User: What surface does this antibody Fv cover on its target, an ATPase from Cyanophyceae?

Target: MLTLEEGLAIVEQILPQGCLNKAQKIIFRSSWGGQSYHEIARAFDYDYGYIKDTGSKLWQLLTEILGEKVTKLNFKGVLQRYVKLKTGNEGFLAS

Starting Fv: VH: QVQLQQSGTELVMPGASVKMSCKASGYTITDYTTHWVKQRPGQGLEWIGSIFPLFNIVSHNEKFKGKATLTVDESSSTAYMQLSSLTSEDSAVYFCSRSTLFDGGFEYWGQGTSVTVSS VL: DIVLTQSPAILSVSPGERVSFSCRASQNVFKYLHWYQQRTNESPRLIIKYATSLESGIPSRFSGSGSGTDFTLSINSVESEDIADYYCQQDYQLPFTFGGGTKLELK

The predicted pose of the binder on its target:
Amino acid sequence: MLTLEEGLAIVEQILPQGCLNKAQKIIFRSSWGGQSYHEIARAFDYDYGYIKDTGSKLWQLLTEILGEKVTKLNFKGVLQRYVKLKTGNEGFLAS
Amino acid sequence: QVQLQQSGTELVMPGASVKMSCKASGYTITDYTTHWVKQRPGQGLEWIGSIFPLFNIVSHNEKFKGKATLTVDESSSTAYMQLSSLTSEDSAVYFCSRSTLFDGGFEYWGQGTSVTVSS
Amino acid sequence: DIVLTQSPAILSVSPGERVSFSCRASQNVFKYLHWYQQRTNESPRLIIKYATSLESGIPSRFSGSGSGTDFTLSINSVESEDIADYYCQQDYQLPFTFGGGTKLELK
């Protein structure tokens, strides 16, 4: 239903800054595809500890904004439910 | 700065339709969600529907499906609401308002359009 | 639909008194509860968003508290300009709903 690009657009609209930084985008996109922090760090030549910490902070930020717990494992479902609650639609776009 | 300027008072006959406008200035209308709210005399506020620009979706309170039609004309920076098949129950003040996302409250409001359905 | 129950319907106070407005949601709306002020013959005006955040330009005598289902708007020292109707509103989920309102009046 919700695509990666739609999920990313939603997150960037609800963030205080209005966008994710480079590492956060990599973590979001790669986590959407089911990759572990180890896989992400290796694939993009980042320190594992940096990727894990950055990802943890990203999910915590979303938890505060969305008002329910967000994790690396559940964030797709949380975003899907959020849009359904706000618009009455699970998959989107009228054109 | 940010303003929502609504069209003037409407006195209409039962069974007719009315189309009211909400002109946005000081911002790009498609960057924000536009909402419509009804207030009958001496009564509270009732949400009619919203246009969600991220997805180009219009959502209605079920009570107003078939009654209210919501549109936006981006080139004139104007939102519209048309009410059809008017009855005395439709006599009210109708507000447009704006929010930034799907939530966060309705942060700017138009001055309201008064509709009176004569009998 | 999420029902927001505001109580009492009318609050009568003297200038300088502290007043509290209650809003109870029929189900958890988390923080997605906002407060509006509407003076006679005016449009509503957002005063508190996300239960606790004071909107820009709103006097610091206003405050909001609560989460989930029980919410409170407070004015710590009422002034004559505060005479208005007050509404809570949720945008947690569709349909968006308002409480029935509480009228603040001076004794």

Expert: It covers helical residues A9, I10, Q13, I65, Y82 and L85 to T87, plus a loop bearing F92. Binder residues are marked HC (heavy chain) or LC (light chain), and unmarked residues are the target's. Numbering is sequential along each chain. All structures and binding changes here are computed, not measured. Each candidate is built on the reference, the best design so far.

User: Are HC N to V at position 56 and F to D at position 102 tolerated without loss of affinity?

Expert: No, predicted affinity drops. HC N56 grazes A94 and S95, while HC F102 lies against Y82, K86 and T87. The candidate has no reliable pose. Losing the ring may matter, but the edits aren't separated.

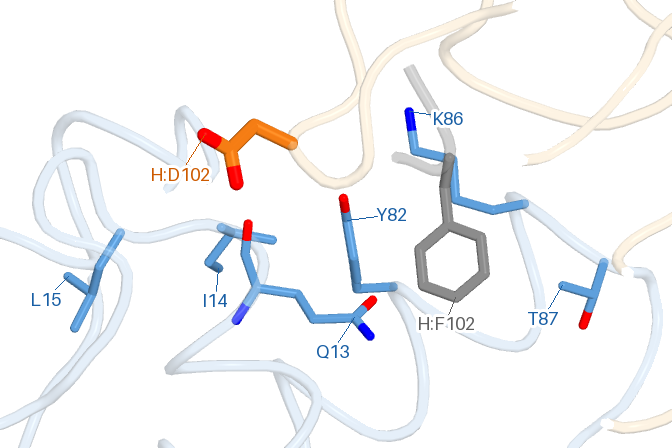
HC F to D at position 102, overlaid on the earlier pose near Y82, K86 and T87, with the old side chain gray, the new orange and target residues blue. Dashes in these pictures mark polar contacts in a single prediction; the discussion ignores those that don't recur across predictions.

User: Which binds more strongly, HC L to Y at position 101 or the reference?

Expert: The reference, in the model. The leucine rests on Q13, and tyrosine yields no dependable pose, perhaps because it is too bulky.

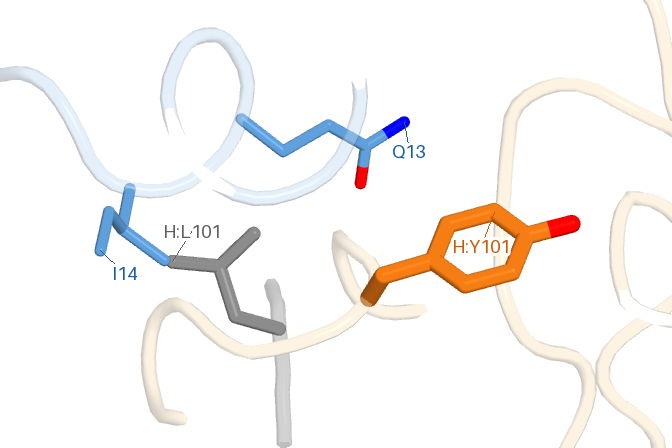
HC L to Y at position 101, near Q13 and I14.

User: Does LC K to R at position 31 make a poorer binder?

Expert: No, a better one is predicted, and it becomes the reference. Lysine only brushes I65. Arginine lies against it and hydrogen-bonds to its backbone, which probably outweighs HC I57 leaving N89.

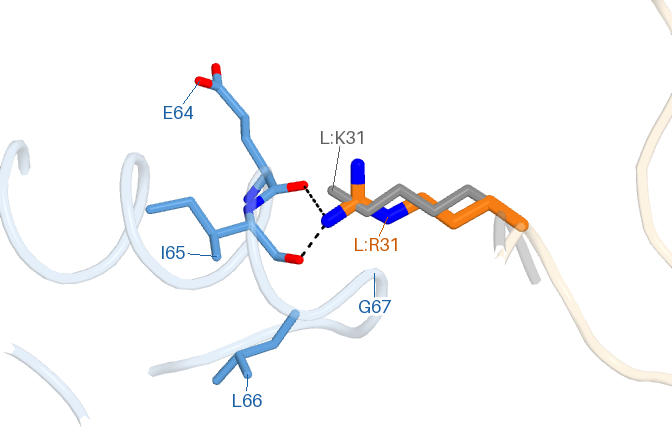
LC K to R at position 31, near I65, L66 and G67.

User: Is HC T to H at position 100 tolerated?

Expert: Yes, computed affinity even improves, so it is kept. Neither residue steadily touches the target. HC I57 regains N89 and HC L101 loses I10, which leaves the gain unexplained.

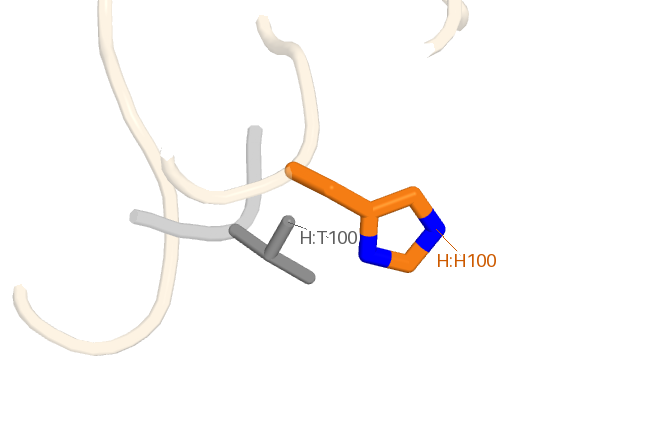
HC T to H at position 100, with no target residue close enough to draw.

User: How does LC F to R at position 30 rank against the reference?

Expert: The reference is predicted to bind far more strongly. The phenylalanine has no lasting target contact, yet the candidate has no reliable pose. The contacts don't say why.

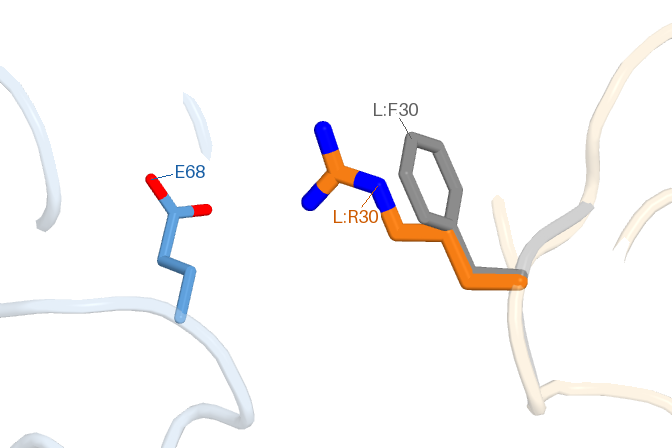
LC F to R at position 30, overlaid on the earlier pose near E68.

User: Do HC L to R at position 54 and L to D at position 101 give a poorer binder?

Expert: Yes, far poorer in the model. HC L54 covers A9 and I10, HC L101 covers Q13 and I14, and no trustworthy pose emerges without them. Charges plausibly suit this largely nonpolar helix face badly, though either edit could be responsible.

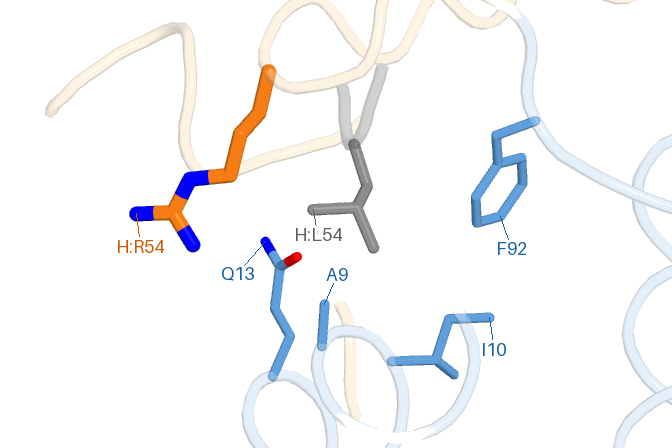
HC L to R at position 54, overlaid on the earlier pose near A9, I10, Q13 and F92.

User: Does affinity survive LC F to R at position 30, Y to F at position 32 and L to I at position 94?

Expert: Yes, it is predicted to rise, and all three carry forward. LC R30, where phenylalanine made no steady contact, forms a salt bridge with E68. LC F32 trades a hydrogen bond to the L66 backbone for contact with G67. LC I94 keeps leucine's hold on L85, K86 and T87 and adds G88. Since the arginine alone fares badly, its effect seems to depend on the accompanying edits.

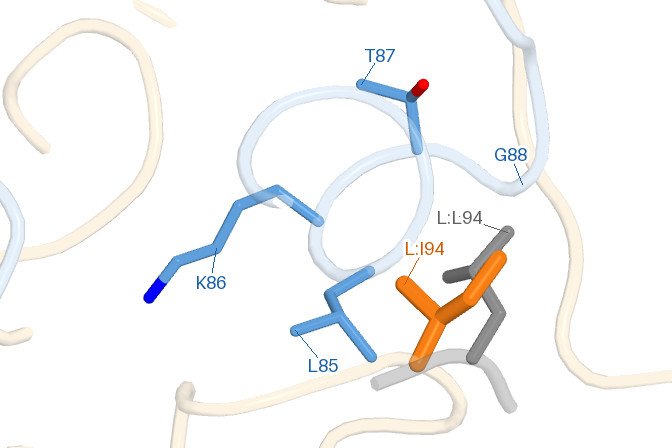
LC L to I at position 94, near L85, K86, T87 and G88.

User: Rank HC D to L at position 31, HC I to M at position 57 and LC D to L at position 91, together, against the reference.

Expert: The reference is far stronger by prediction. HC position 31 loses a faint touch on Q13, HC position 57 moves from N89 to V83, T87 and F92, and LC L91 retains the backbone bond to K86. HC F52 and HC S59 both release T87, which may outweigh the new packing.

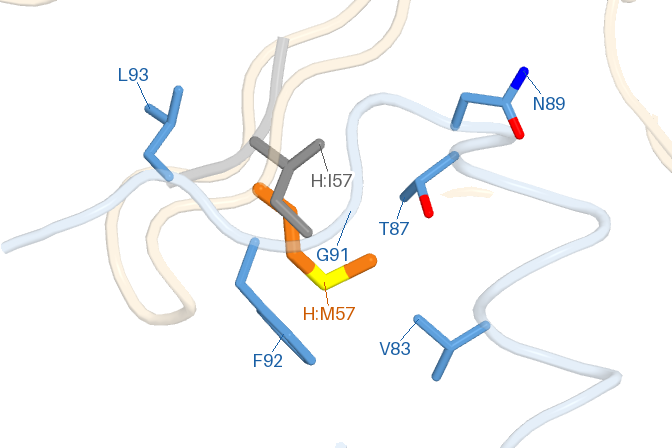
HC I to M at position 57, near V83, T87 and F92.

User: Is HC F to N at position 102 a poorer binder?

Expert: Yes, it is expected to be far poorer. The ring nestles among I10, Y82, V83, K86 and T87, whereas asparagine reaches only I14. HC D103 also loses its hydrogen bond to Y82. This hollow appears to need a large nonpolar group.

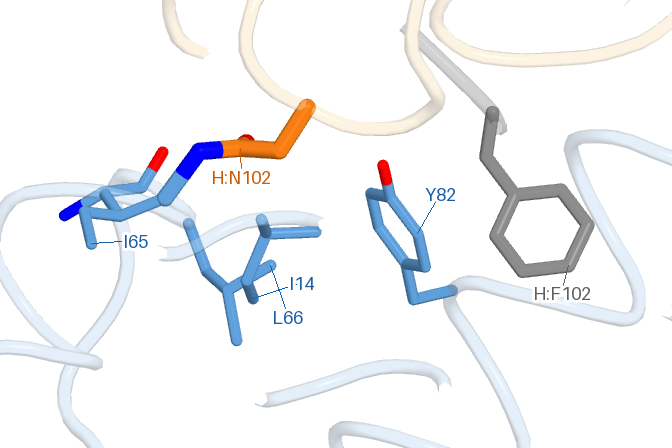
HC F to N at position 102, with the old binder overlaid on the new pose, near I14 and Y82.

User: Is HC F to Q at position 52 tolerated?

Expert: Yes, modelled affinity is about unchanged, so the reference stays. Glutamine gives up the ring's contact with T87, while HC F55 swaps L93 for A9 and Q13. The ring at position 52 looks dispensable.

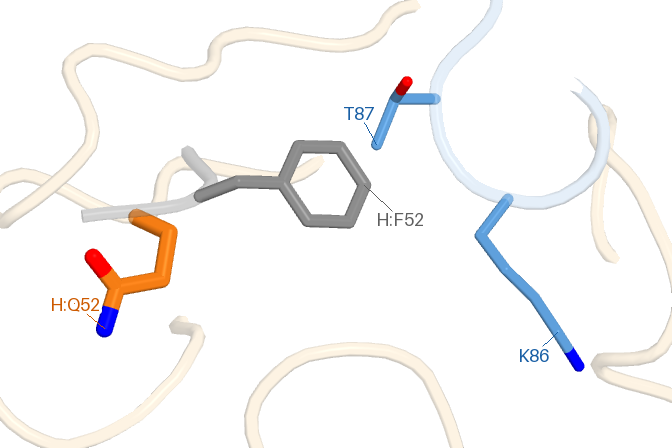
HC F to Q at position 52, near K86 and T87.

User: Which is stronger, the reference or a candidate with HC N to G at position 56, LC Y to W at position 92 and LC Q to K at position 93?

Expert: The candidate appears stronger in the model and becomes the reference. Both LC positions stay on L85, and the tryptophan adds a backbone hydrogen bond to K86. HC position 56 goes from skimming A94 to skimming F92 and L93. The pose also shifts, moving HC L101 from Q13 onto A9 and I10, so no single edit can take the credit.

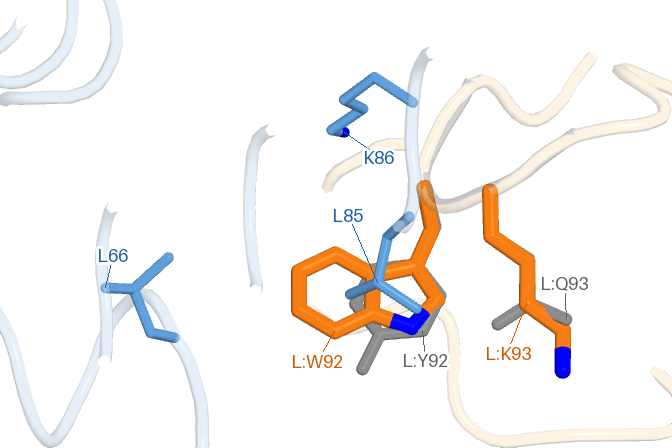
LC Y to W at position 92 and Q to K at position 93, with the old binder overlaid on the new pose, near L66, L85 and K86.

User: Do HC F to L at position 52 and F to W at position 55 weaken binding?

Expert: No, computed binding strengthens, and both are kept. HC L52 lets go of T87. At position 55, phenylalanine touches only E6, while the broader tryptophan also reaches I10. That extra nonpolar coverage may help, though it isn't tested alone.

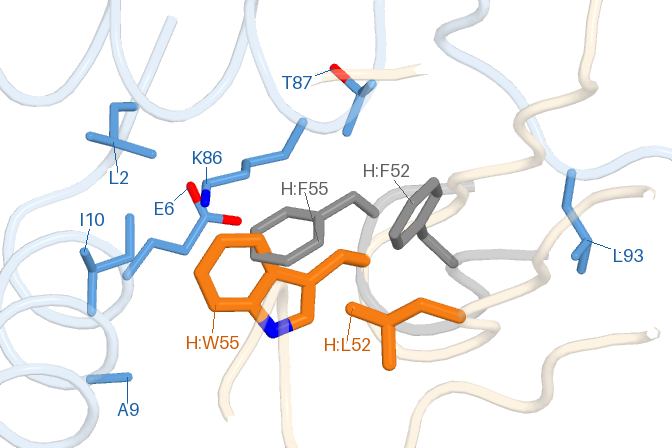
HC F to W at position 55 and F to L at position 52, near E6, I10 and T87.

User: Is HC I to P at position 51 tolerated?

Expert: No, predicted affinity falls. Isoleucine leans on L93 and proline doesn't. HC W55 also loses I10, and HC H60 its hydrogen bonds to E90. Proline may distort the backbone that positions them.

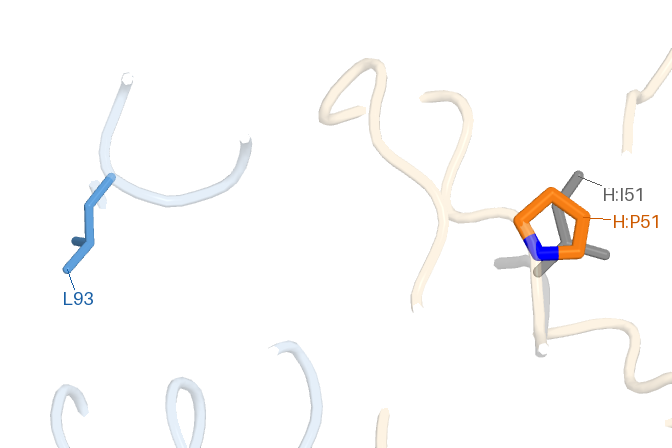
HC I to P at position 51, near L93.

User: How does a candidate with HC L to F at position 101, LC F to T at position 32 and LC F to Y at position 96 rank?

Expert: Far below the reference in predicted strength. HC position 101 moves from A9 and Q13 to I10, Q13 and I14, while HC F102 loses I10 and T87. LC T32 abandons the ring's contacts with I14 and Y82, and LC position 96 just grazes K86 either way. Crowding in the HC loop and lost LC packing could both contribute.

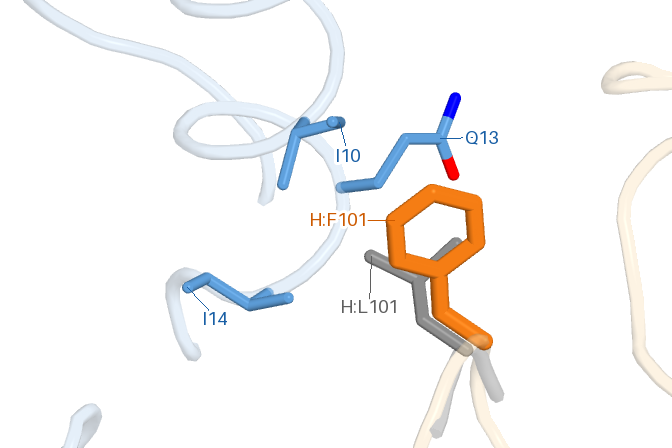
HC L to F at position 101, with the old binder overlaid on the new pose, near I10, Q13 and I14.

User: Do HC V to I at position 58, H to L at position 100 and D to S at position 103 make a poorer binder?

Expert: No, a roughly equivalent one is predicted, and the reference stands. HC I58 loses valine's contacts with L93 and A94, while HC L100 presses more closely on Q13 than histidine does. HC S103 keeps the backbone bond to Q13 but forfeits the Y82 hydrogen bond and K86 salt bridge. Gains may offset losses, or those polar links may add little.

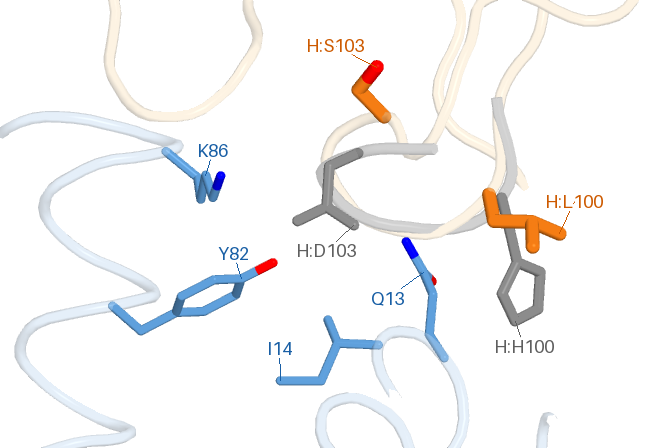
HC D to S at position 103 and H to L at position 100, near Q13, Y82 and K86.

User: Are HC I to D at position 57, L to R at position 101 and D to S at position 103 tolerated?

Expert: No, modelled affinity falls sharply. HC D57 trades packing on T87 for a hydrogen bond to N89. HC R101 leaves A9 and scarcely meets Q13, and HC S103 loses aspartate's bonds to Q13, Y82 and K86. Serine also appears in the preceding, equivalent candidate, so the two new charges are likelier causes.

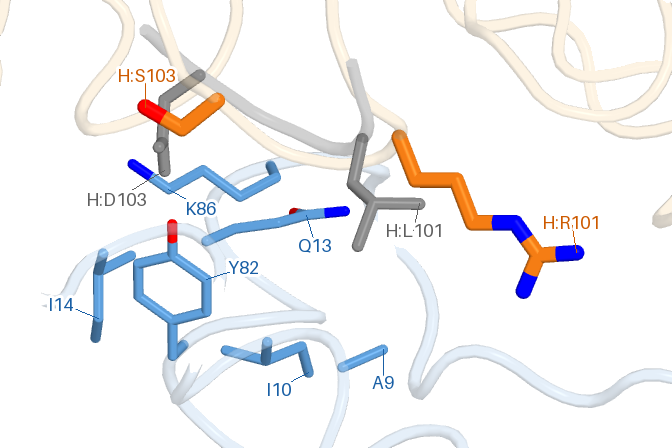
HC D to S at position 103 and L to R at position 101, near A9, Q13, Y82 and K86.

User: Which binds more strongly, LC W to Y at position 92 or the reference?

Expert: The reference, by prediction. Both residues touch L85 and bond to K86 through the backbone, but only tryptophan reaches L66, suggesting that the larger ring matters. LC R30 also loses packing on L66, and HC K65 its salt bridge with E90.

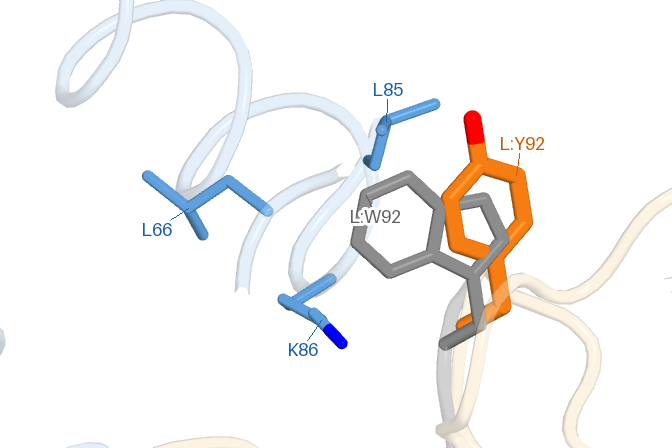
LC W to Y at position 92, near L66, L85 and K86.

User: Which design is best overall?

Expert: The current reference, predicted to bind far better than the start. It carries HC L52, W55, G56 and H100, and LC R30, R31, F32, W92, K93 and I94.

Final Fv: VH: QVQLQQSGTELVMPGASVKMSCKASGYTITDYTTHWVKQRPGQGLEWIGSILPLWGIVSHNEKFKGKATLTVDESSSTAYMQLSSLTSEDSAVYFCSRSHLFDGGFEYWGQGTSVTVSS VL: DIVLTQSPAILSVSPGERVSFSCRASQNVRRFLHWYQQRTNESPRLIIKYATSLESGIPSRFSGSGSGTDFTLSINSVESEDIADYYCQQDWKIPFTFGGGTKLELK

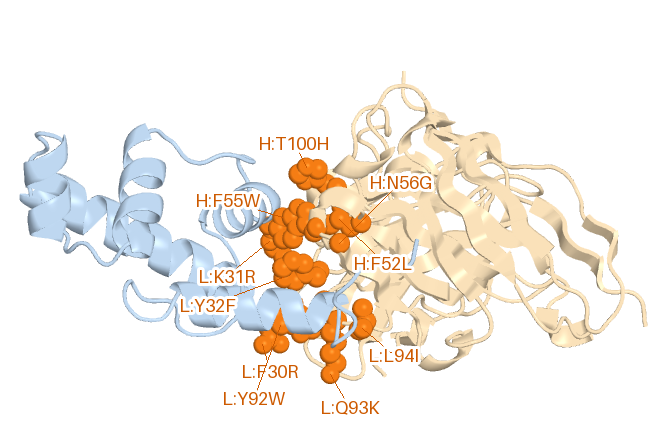
The whole final complex, with the target pale blue, the binder pale orange and side chains that differ from the start as orange spheres.

User: What does this target want from a binder?

Expert: The predictions favor nonpolar packing: phenylalanine at HC 102 among I10, Y82, V83, K86 and T87, leucine at HC 101 on A9 and Q13, isoleucine at HC 51 on L93, and tryptophan at LC 92 spanning L66 and L85. HC W55 on E6 and I10, and LC F32 on I14 and Y82, fit that pattern but arrive with other edits.

Polar links complete the modelled interface. Arginine is favored at LC 31, where it bonds to target backbone. The backbone of LC 91, 92 and 94 bonds to L85 or K86, and HC S59, H60 and K65 engage E90. HC 52 is permissive.

The predictions disfavor small polar residues at HC 102, aromatics at HC 101, proline at HC 51, and arginine at LC 30 without its companion edits. Charges at HC 54, 57 and 101 also look risky, though they are tested only in combinations.